The target was GL26068.

Target sequence: MGTVFWICWFFLLSMSKDVRTERNFRFVLDEIIVSSCDPDFIETFEFQISQINNRSYVDSQMVLKRTVDSVGAHATLDFAKENSKKMRLYDVQVDACLFLGDRHRNRLFSMYAKGLKKHSNLSCPFKANFNYTMDKMYVDEEEFPTFVPFGSFRSVVEYLHNDGIGARTVTRGRFIPRT

Starting binder sequence: QEEDEEDEDEEKDAIKFDFIAMIEGNGDKWILYVLVKVKDKDYYFQVRYYSTDDEYRFDVKLLDDVPEDLTEEQYDDIELFIKFKIYDYFEENQ

Co-folded model of the target and the binder:
Amino acid sequence: MGTVFWICWFFLLSMSKDVRTERNFRFVLDEIIVSSCDPDFIETFEFQISQINNRSYVDSQMVLKRTVDSVGAHATLDFAKENSKKMRLYDVQVDACLFLGDRHRNRLFSMYAKGLKKHSNLSCPFKANFNYTMDKMYVDEEEFPTFVPFGSFRSVVEYLHNDGIGARTVTRGRFIPRT
Amino acid sequence: QEEDEEDEDEEKDAIKFDFIAMIEGNGDKWILYVLVKVKDKDYYFQVRYYSTDDEYRFDVKLLDDVPEDLTEEQYDDIELFIKFKIYDYFEENQ
């Protein structure tokens, strides 16, 4: 077990480091619904999901009727394992511009914000009559923490303007085993 | 080079969780004290737990001074990890 063992051990470790560690799950977006939308505030707000080669891609368009310096957001995220009661992971109120920034209070919303920056032209302040788009946004499973269990999630985001709900979205998805 | 990196990867991936104490509240609330070990450091958390008919809720708070060696991302990972661990515990023991 002397020097030969240690040399073989180092060689095996080097080879194993070339193999990327995959997450044991796939991330699937099932549905994004705009459940309400204030016609005085929003001209267009829509989402479309495409499933291509076992990956969920999101296309989106948003056009505002008014320029806003700040949009409040009330966001919740629920998670449930199969046949289990749901857990409220997050229930937060944030500013949309801070959400697009680097600082977040939760890991899963941070992943979403990163995707928005990479795949959209969203920037603050939000301008009236400007075509904000999201083009084939996806989340790489490797960016999630390794310990996320299999299950389903549901997120509700209420975008707040003038003490009322300007828009409301509901997102559903899953973390499922890799086949 | 390889052993040092592998040891760091194993420690980075191996977040360890221990129950210290659990204090039953007024039937629908609990206060838990948990120990989380990350990179040979010990972090003590208080978790306020609420169970309703519809859902579990958690409020996680670090008990000690703000640790200079945790990034915001690491803290968020630990918080999420704690929530999933407590969720599993209560689902398995109900």
């Amino acid at each position: 077990m002397g020097t030969v063992f240690w040399i073989c051990w180092f060689f095996l470790l080097s080879m194993s480091k070339d193999v990327r560690t995959e997450r044991n799950f796939r991330f699937v977006l099932d549905e994004i619904i705009v459940s309400s939308c204030d016609p005085d505030f929003i001209e267009t707000f829509e989402f479309q999901i495409s499933q291509i080669n076992n990956r969920s891609y999101v296309d989106s368009q948003m056009v505002l009727k008014r320029t806003v310096d700040s949009v409040g957001a009330h966001a919740t995220l629920d998670f449930a394992k199969e046949n289990s009661k749901k857990m409220r992971l997050y229930d937060v109120q944030v500013d949309a511009c801070l959400f697009l920034g680097d600082r977040h209070r939760n890991r899963l919303f941070s992943m979403y914000a990163k995707g928005l920056k990479k795949h959209s032209n969203l920037s603050c302040p939000f301008k009236a009559n400007f075509n904000y788009t999201m083009d084939k946004m996806y989340v790489d499973e490797e960016e999630f923490p390794t310990f996320v269990p299999f299950g389903s999630f549901r997120s509700v985001v209420e975008y707040l303007h003038n003490d009322g709900i300007g828009a409301r979205t509901v997102t559903r998805g899953r973390f499922i085993p890799r086949t | 080079q390889e052993e040092d990196e592998e040891d760091e990867d194993e420690e980075k991936d191996a977040i360890k969780f221990d129950f210290i104490a659990m204090i039953e509240g007024n039937g629908d609330k609990w206060i838990l004290y948990v120990l989380v070990k990350v990179k040979d450091k010990d972090y003590y958390f208080q978790v306020r737990y609420y169970s309703t008919d519809d859902e579990y809720r958690f409020d996680v708070k670090l008990l000690d001074d703000v640790p200079e060696d945790l990034t915001e991302e690491q803290y968020d990972d630990i918080e999420l990890f704690i929530k999933f661990k407590i969720y599993d515990y209560f689902e398995e023991n109900q």

All structures and binding outcomes here were computed, and none has been measured.

## Trial 1: Glu2, Glu6 and Glu72

Swapping the binder's Glu2 to Lys, Glu6 to Val and Glu72 to Gln was evaluated for its effect on binding, and the prediction was neutral. Positions 2 and 6 had no lasting contact with the target before or after. Gln72, in the binder's second helix, only grazed the target's His104 and Arg105. The starting design remained the baseline.

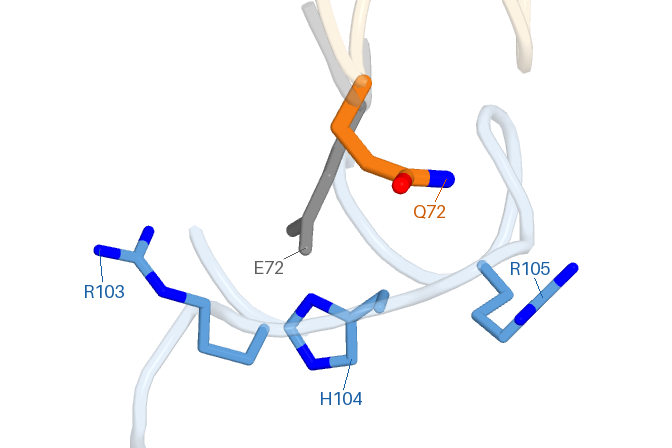
Glu72 to Gln near the target's Arg103, His104 and Arg105, with the old side chain gray, the new one orange and target residues blue. Dashes in these pictures mark polar contacts in a single prediction; the discussion ignores those that don't recur across predictions.

## Trial 2: Arg48, Asp54 and Glu55

The predicted effect of Arg48 to Ile, Asp54 to Glu and Glu55 to Met, judged against the baseline, was an improvement. Position 48 stayed clear of the target, and position 54 still only brushed it. In a binder loop, Glu55 had formed salt bridges with the target's Lys86 and Arg88, but sat close to its negative Asp78. Met55 lay against both basic residues without that repulsion, which may explain the gain, though the swaps were not tested separately. All three were carried into the new baseline.

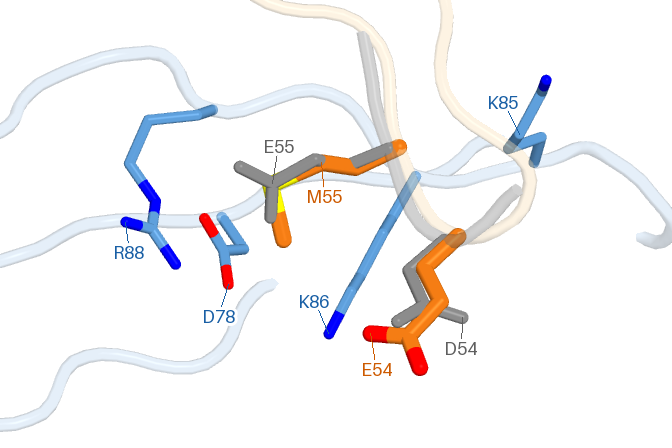
Glu55 to Met and Asp54 to Glu beside the target's Asp78, Lys85, Lys86 and Arg88.

## Trial 3: Arg57, Phe84 and Glu91

With Arg57 to His, Phe84 to His and Glu91 to Asp, predicted binding came out far behind the baseline. Phe84, on the binder's second helix, had covered a hydrophobic target patch made of Phe79, Met87, Leu89, Phe147, Val148 and Pro149. The smaller, more polar His lost the last three, a likely cost, and the binder shifted. His57 hardly reached the target's Arg88, while Asp91 kept the hydrogen bond to its Ser84.

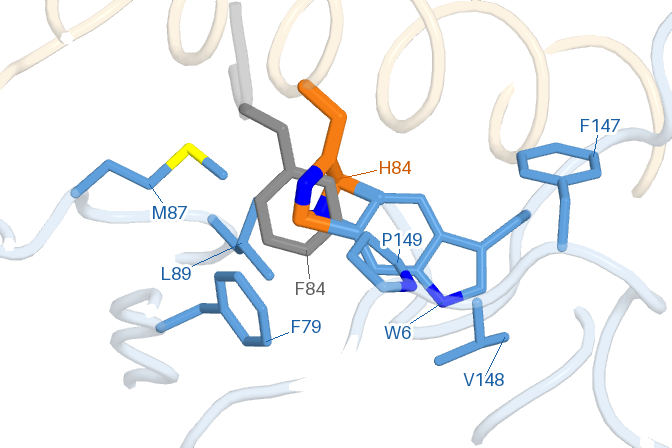
Phe84 to His among the target's Phe79, Met87, Leu89, Phe147, Val148 and Pro149.

## Trial 4: Lys83, Asp88 and Glu91

Lys83 to Arg, Asp88 to Gly and Glu91 to Gly were evaluated together, and the computed call was unfavorable. Each removed a polar link from the second helix to the target: the hydrogen bond to Leu89's backbone, the salt bridge with Lys81 and the hydrogen bond to Ser84, respectively. The binder moved, and its Glu73 lost a salt bridge with the target's Arg107. Glycine may also have loosened the helix.

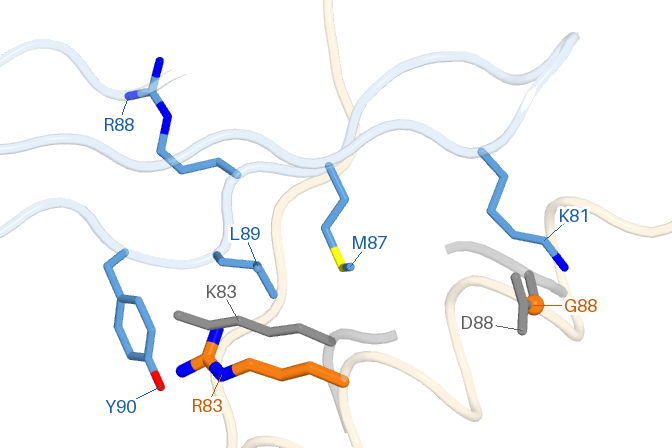
Lys83 to Arg and Asp88 to Gly near the target's Lys81, Met87 and Leu89.

## Trial 5: Asp53, Leu80 and Tyr87

The effect of Asp53 to Asn, Leu80 to Val and Tyr87 to Trp on predicted binding was a large reduction. The binder's Tyr87 had rested on the target's Phe79, Lys81 and Met87 while hydrogen bonding to the backbone of Lys81 and Lys85. Trp kept the packing but lost those bonds. The shorter Val80 no longer reached the target's Leu108, and position 53 stayed marginal. Either loss on the helix could have mattered.

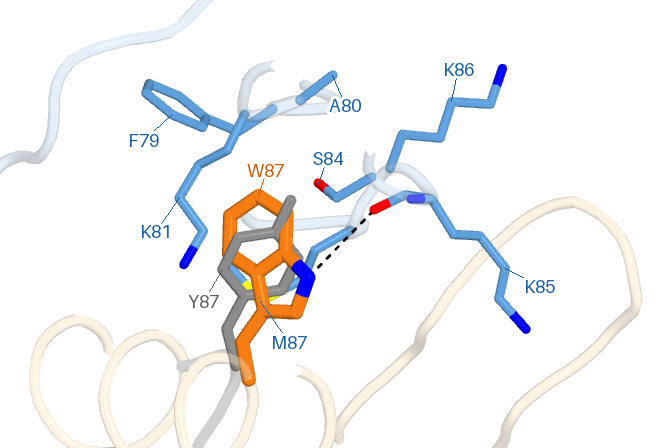
Tyr87 to Trp beside the target's Phe79, Ala80, Lys81, Lys85 and Met87.

## Trial 6: Asp77, Lys83 and Tyr87

Asp77 to Glu, Lys83 to Arg and Tyr87 to Phe left the design far behind the baseline in predicted binding. The binder could not be placed reliably, so the new contacts were unknown. Phe lacks the hydroxyl that probably linked Tyr87 to the target's backbone, but the other swaps also altered residues that had held the target's Arg107 and Leu89.

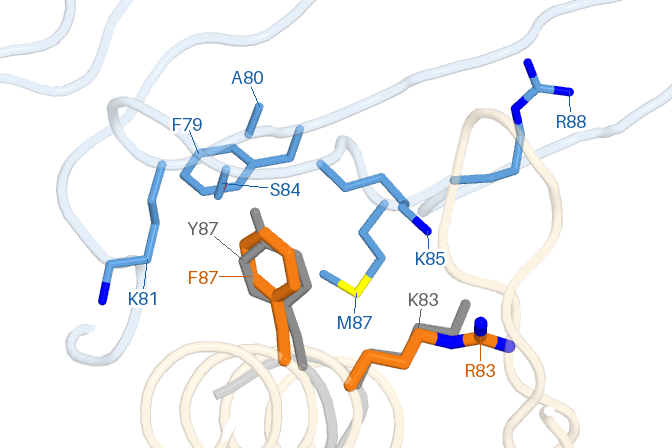
Tyr87 to Phe and Lys83 to Arg, shown with the target's Phe79, Lys81, Lys85 and Met87.

## Trial 7: Glu54, Asp77 and Tyr87

For Glu54 to Leu, Asp77 to Glu and Tyr87 to Met, the predicted verdict was strongly unfavorable. The binder's Met87 touched the same target side chains as Tyr, without the backbone hydrogen bonds. Glu77 kept its charge but lost the salt bridge with the target's Arg107, as did Glu73 in the shifted binder. Leu54 stayed peripheral. Packing alone apparently could not replace the polar links.

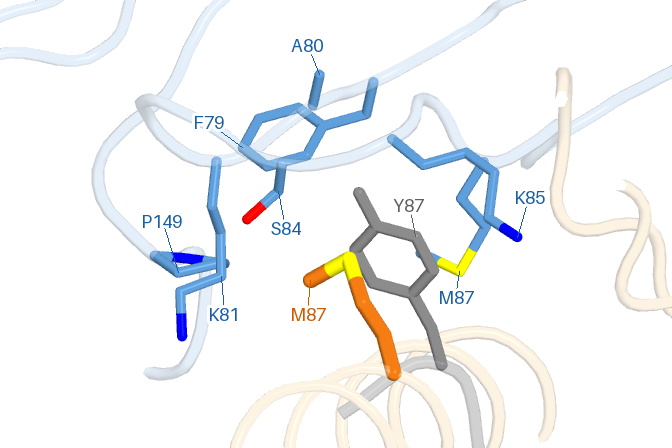
Tyr87 to Met near the target's Phe79, Lys81, Lys85 and Met87.

## Trial 8: Glu73, Leu80 and Glu91

Against the baseline, Glu73 to Tyr, Leu80 to Tyr and Glu91 to His sharply reduced predicted binding. Tyr73 lay against the target's Arg105 and Arg107 but could not form a salt bridge. Tyr80 gave up the target's Tyr90 and gained a hydrogen bond to its Asn106, while His91 still bonded to its Ser84. The lost charge pair and a shift in the binder's position may have outweighed the new contacts.

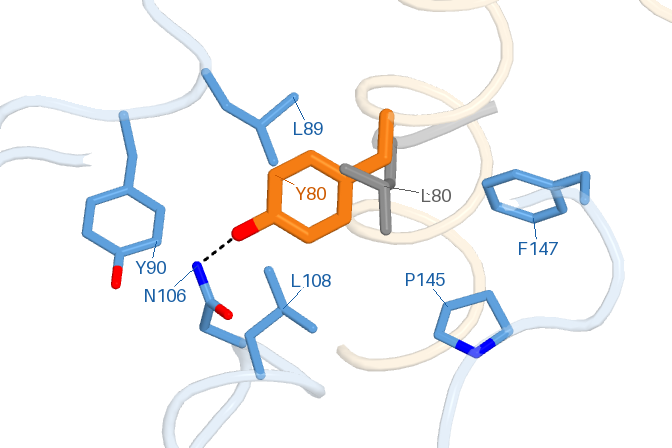
Leu80 to Tyr among the target's Leu89, Tyr90, Asn106, Leu108 and Phe147.

## Trial 9: Phe81, Phe84 and Tyr87

With Phe81 to Leu, Phe84 to Tyr and Tyr87 to Glu, the design was predicted to trail the baseline badly. No trustworthy arrangement of the complex emerged. All three original rings had lain on the target's hydrophobic patch, Phe81 against Phe147, and adding a hydroxyl and a charge there plausibly suited it poorly.

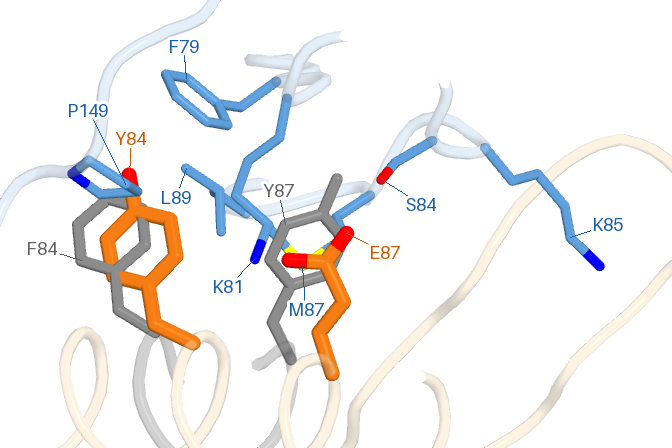
Phe84 to Tyr and Tyr87 to Glu, shown with the target's Phe79, Lys81, Met87 and Leu89.

## Trial 10: Glu11, Leu80 and Tyr87

Glu11 to Tyr, Leu80 to Glu and Tyr87 to Ile were assessed together, and the computed call was very unfavorable. The binder's placement was uncertain, leaving only the old contacts as clues. Glu11 had been away from the interface, but Leu80 had nestled among the target's Leu89, Tyr90, Leu108 and Phe147, probably a costly place for a charge. Ile87 also lacked Tyr's ring and hydroxyl.

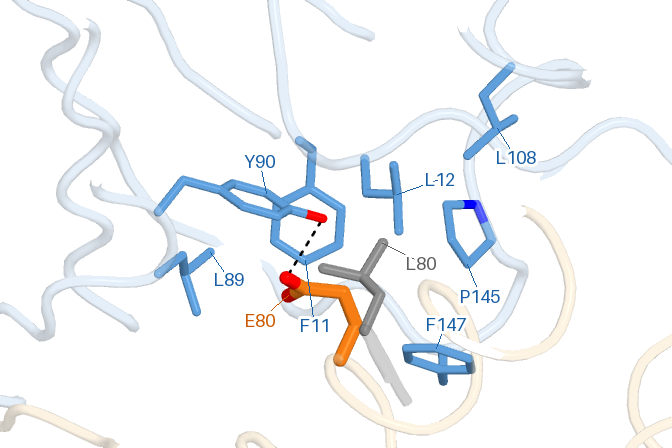
Leu80 to Glu, shown with the target's Leu89, Tyr90, Leu108 and Phe147.

## Trial 11: Met55, Lys83 and Tyr87

The modelled effect of Met55 to Glu, Lys83 to Val and Tyr87 to Val was a steep drop in binding. Glu55 again placed a negative charge near the target's Asp78. Both valines seemed too short: Val83 lost the hydrogen bond to the target's Leu89, and Val87 touched only its Met87. The binder shifted and shed hydrophobic contacts elsewhere.

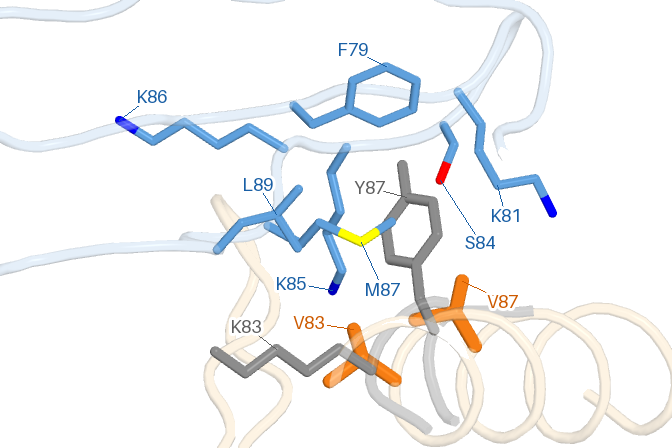
Tyr87 to Val and Lys83 to Val near the target's Phe79, Lys81, Met87 and Leu89.

## Trial 12: Asp53, Asp77 and Phe84

Asp53 to Val, Asp77 to Pro and Phe84 to Trp put predicted binding far below the baseline. The modelling gave no dependable fit, so the cause remained open. Asp53 had been peripheral. Pro77 removed the charge that paired with the target's Arg107 and may have kinked the binder's helix, while Trp may have been too bulky for Phe84's site.

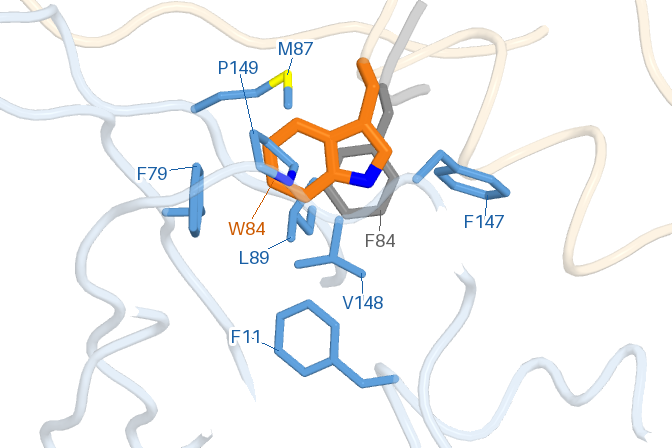
Phe84 to Trp, shown with the target's Phe79, Met87, Leu89, Phe147 and Pro149.

## Trial 13: Asp77, Tyr87 and Glu91

When Asp77 to Tyr, Tyr87 to Glu and Glu91 to Asp were evaluated, the prediction was heavily unfavorable. Tyr77 traded the salt bridge with the target's Arg107 for packing against its Leu13, Met15 and Pro145. Glu87 lost the target's Phe79 and the backbone hydrogen bonds. Asp91 left the target's Ser84 for a salt bridge with Lys81, which apparently did not compensate.

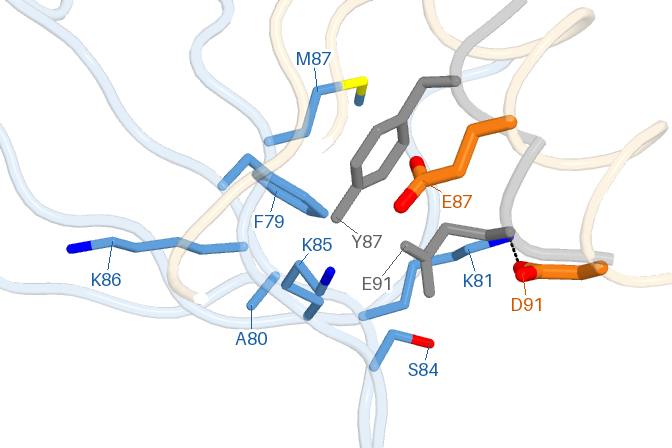
Tyr87 to Glu and Glu91 to Asp beside the target's Phe79, Lys81, Ser84 and Met87.

## Trial 14: Ser51, Arg57 and Phe58

Judged against the baseline, Ser51 to Asp, Arg57 to Lys and Phe58 to Met improved predicted binding. On the binder's third strand, Asp51 replaced a hydrogen bond to the target's Lys85 with a salt bridge. On the fourth, Lys57 still faced the like charge of the target's Arg88, and Met58 still rested on its Met87. The new charge pair was a plausible contributor, but the binder also shifted and no swap was isolated. All three joined the baseline.

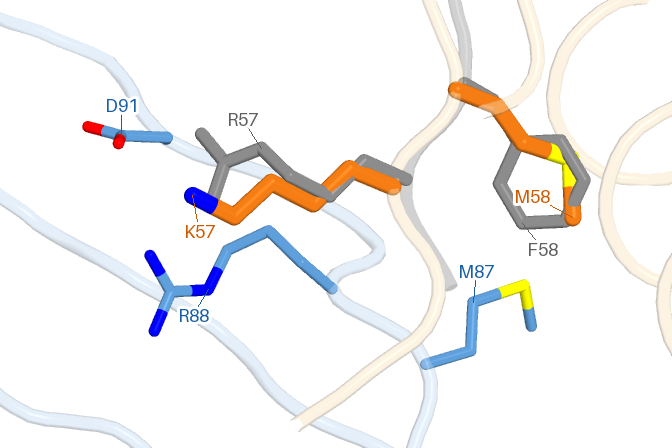
Arg57 to Lys and Phe58 to Met near the target's Met87, Arg88 and Asp91.

## Trial 15: Phe81, Phe84 and Tyr87

With Phe81 to Pro, Phe84 to Tyr and Tyr87 to Leu, predicted binding fell far short of the baseline. The complex was too uncertain to read contacts from. The swaps altered the same three rings as trial 9, this time adding a proline that may have distorted their helix.

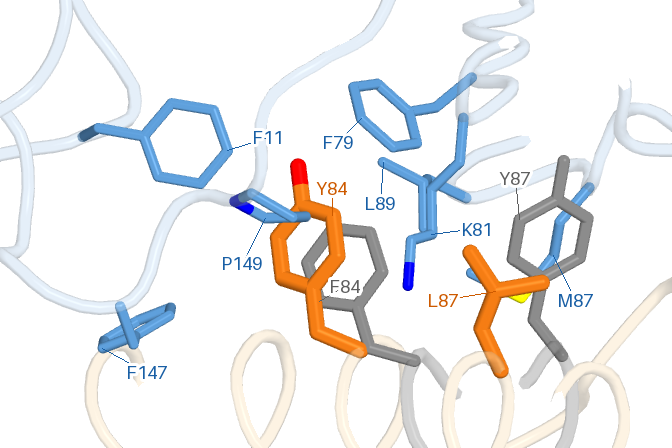
Phe84 to Tyr and Tyr87 to Leu, shown with the target's Phe79, Met87, Leu89 and Phe147.

## Trial 16: Asp76, Phe84 and Tyr87

The computed call on Asp76 to Ser, Phe84 to Tyr and Tyr87 to Gln was strongly unfavorable. Ser76 lost the target's Arg105 but gained a hydrogen bond to Arg107's backbone. Tyr84 kept most of the hydrophobic patch, missing Val148. Gln87 still bonded to the target's Lys85 backbone but lost Phe79 and Lys81, suggesting that this position needed the ring as well as a polar tip. The binder also moved.

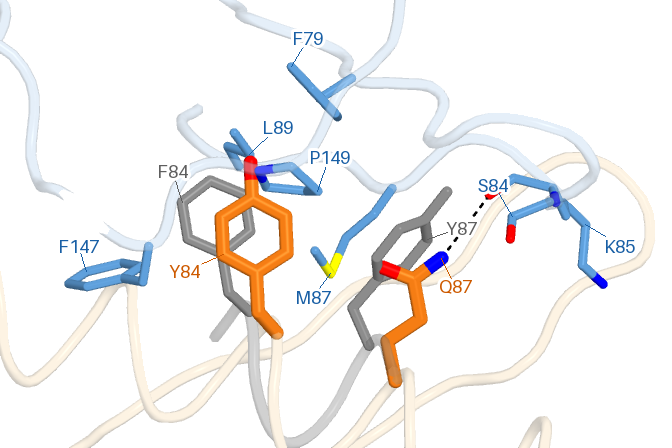
Phe84 to Tyr and Tyr87 to Gln among the target's Phe79, Lys85, Met87, Leu89 and Phe147.

## Trial 17: Asp13, Glu73 and Phe84

Asp13 to Ile, Glu73 to Asp and Phe84 to Ile reduced predicted binding relative to the baseline. Position 13 stayed off the interface, and the shorter Asp73 lost the salt bridge with the target's Arg107. In the shifted complex, Ile84 reached only the target's Phe147 and Pro149. Although hydrophobic, it seemed too small to span the patch.

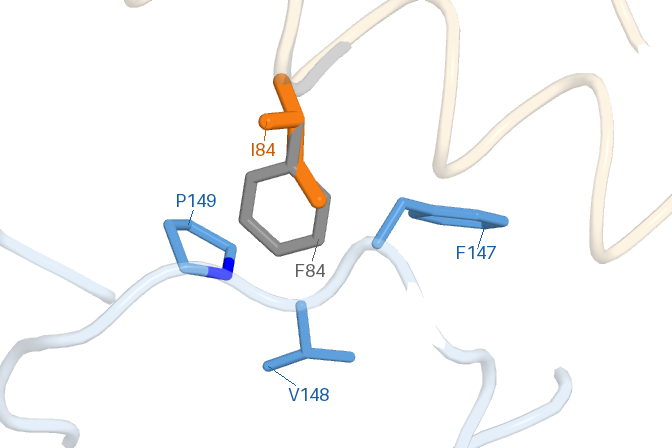
Phe84 to Ile near the target's Phe147, Val148 and Pro149, with the old binder laid onto the new pose.

## Trial 18: Glu54, Lys57 and Leu80

With Glu54 to Arg, Lys57 to Tyr and Leu80 to His, the design was predicted to land far behind the baseline. Tyr57 removed the repulsion with the target's Arg88, but Arg54 introduced another with its Lys86. His80 hydrogen bonded to the target's Leu89 backbone while losing Leu108 and Phe147, probably a poor trade at a hydrophobic site. The binder shifted, and its Glu73 lost the salt bridge with the target's Arg107.

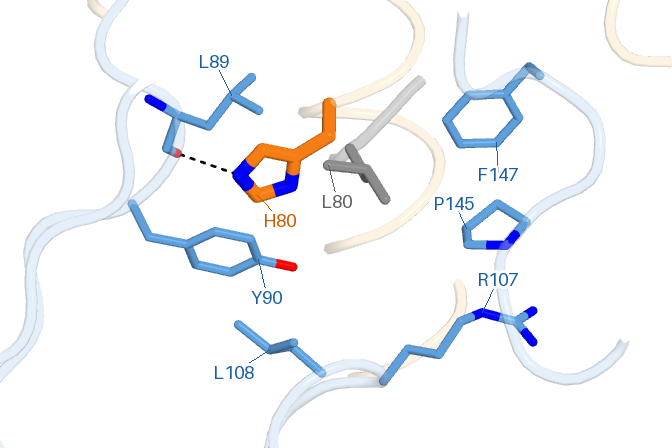
Leu80 to His among the target's Leu89, Tyr90, Leu108 and Phe147.

## What this target wants

The best design came from trial 14, with a confidently modelled interface and better predicted binding than the start. It carried Arg48 to Ile, Ser51 to Asp, Asp54 to Glu, Glu55 to Met, Arg57 to Lys and Phe58 to Met.

Final binder sequence: QEEDEEDEDEEKDAIKFDFIAMIEGNGDKWILYVLVKVKDKDYYFQVIYYDTDEMYKMDVKLLDDVPEDLTEEQYDDIELFIKFKIYDYFEENQ

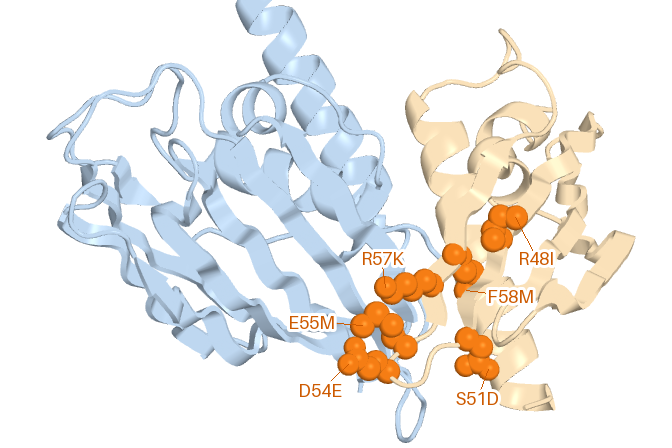
The final complex, with the target pale blue, the binder pale orange and side chains that differ from the start as orange spheres.

The predictions favored keeping the core of the binder's second helix: Leu80 against the target's Leu89, Leu108 and Phe147, Phe81 against Phe147, Phe84 across the hydrophobic patch, and Tyr87 combining ring packing with backbone hydrogen bonds. Every trial that changed one of these scored worse, though always with other swaps alongside.

Around that core, they favored acids facing the target's basic residues, with Glu73 and Asp77 at Arg107, Asp88 at Lys81 and Asp51 at Lys85. The binder's Lys83 and Glu91 added hydrogen bonds to the target's Leu89 and Ser84. The gains came from the binder's strands and their connecting loop, where the favored designs had a neutral Met55 near the target's Asp78 and kept Tyr56's backbone paired with the target's Lys86 and Arg88.

The predictions argued against shrinking, enlarging or adding polarity to the core side chains, putting proline or glycine in that helix, weakening the salt bridges to Arg107, and introducing like charges across the interface.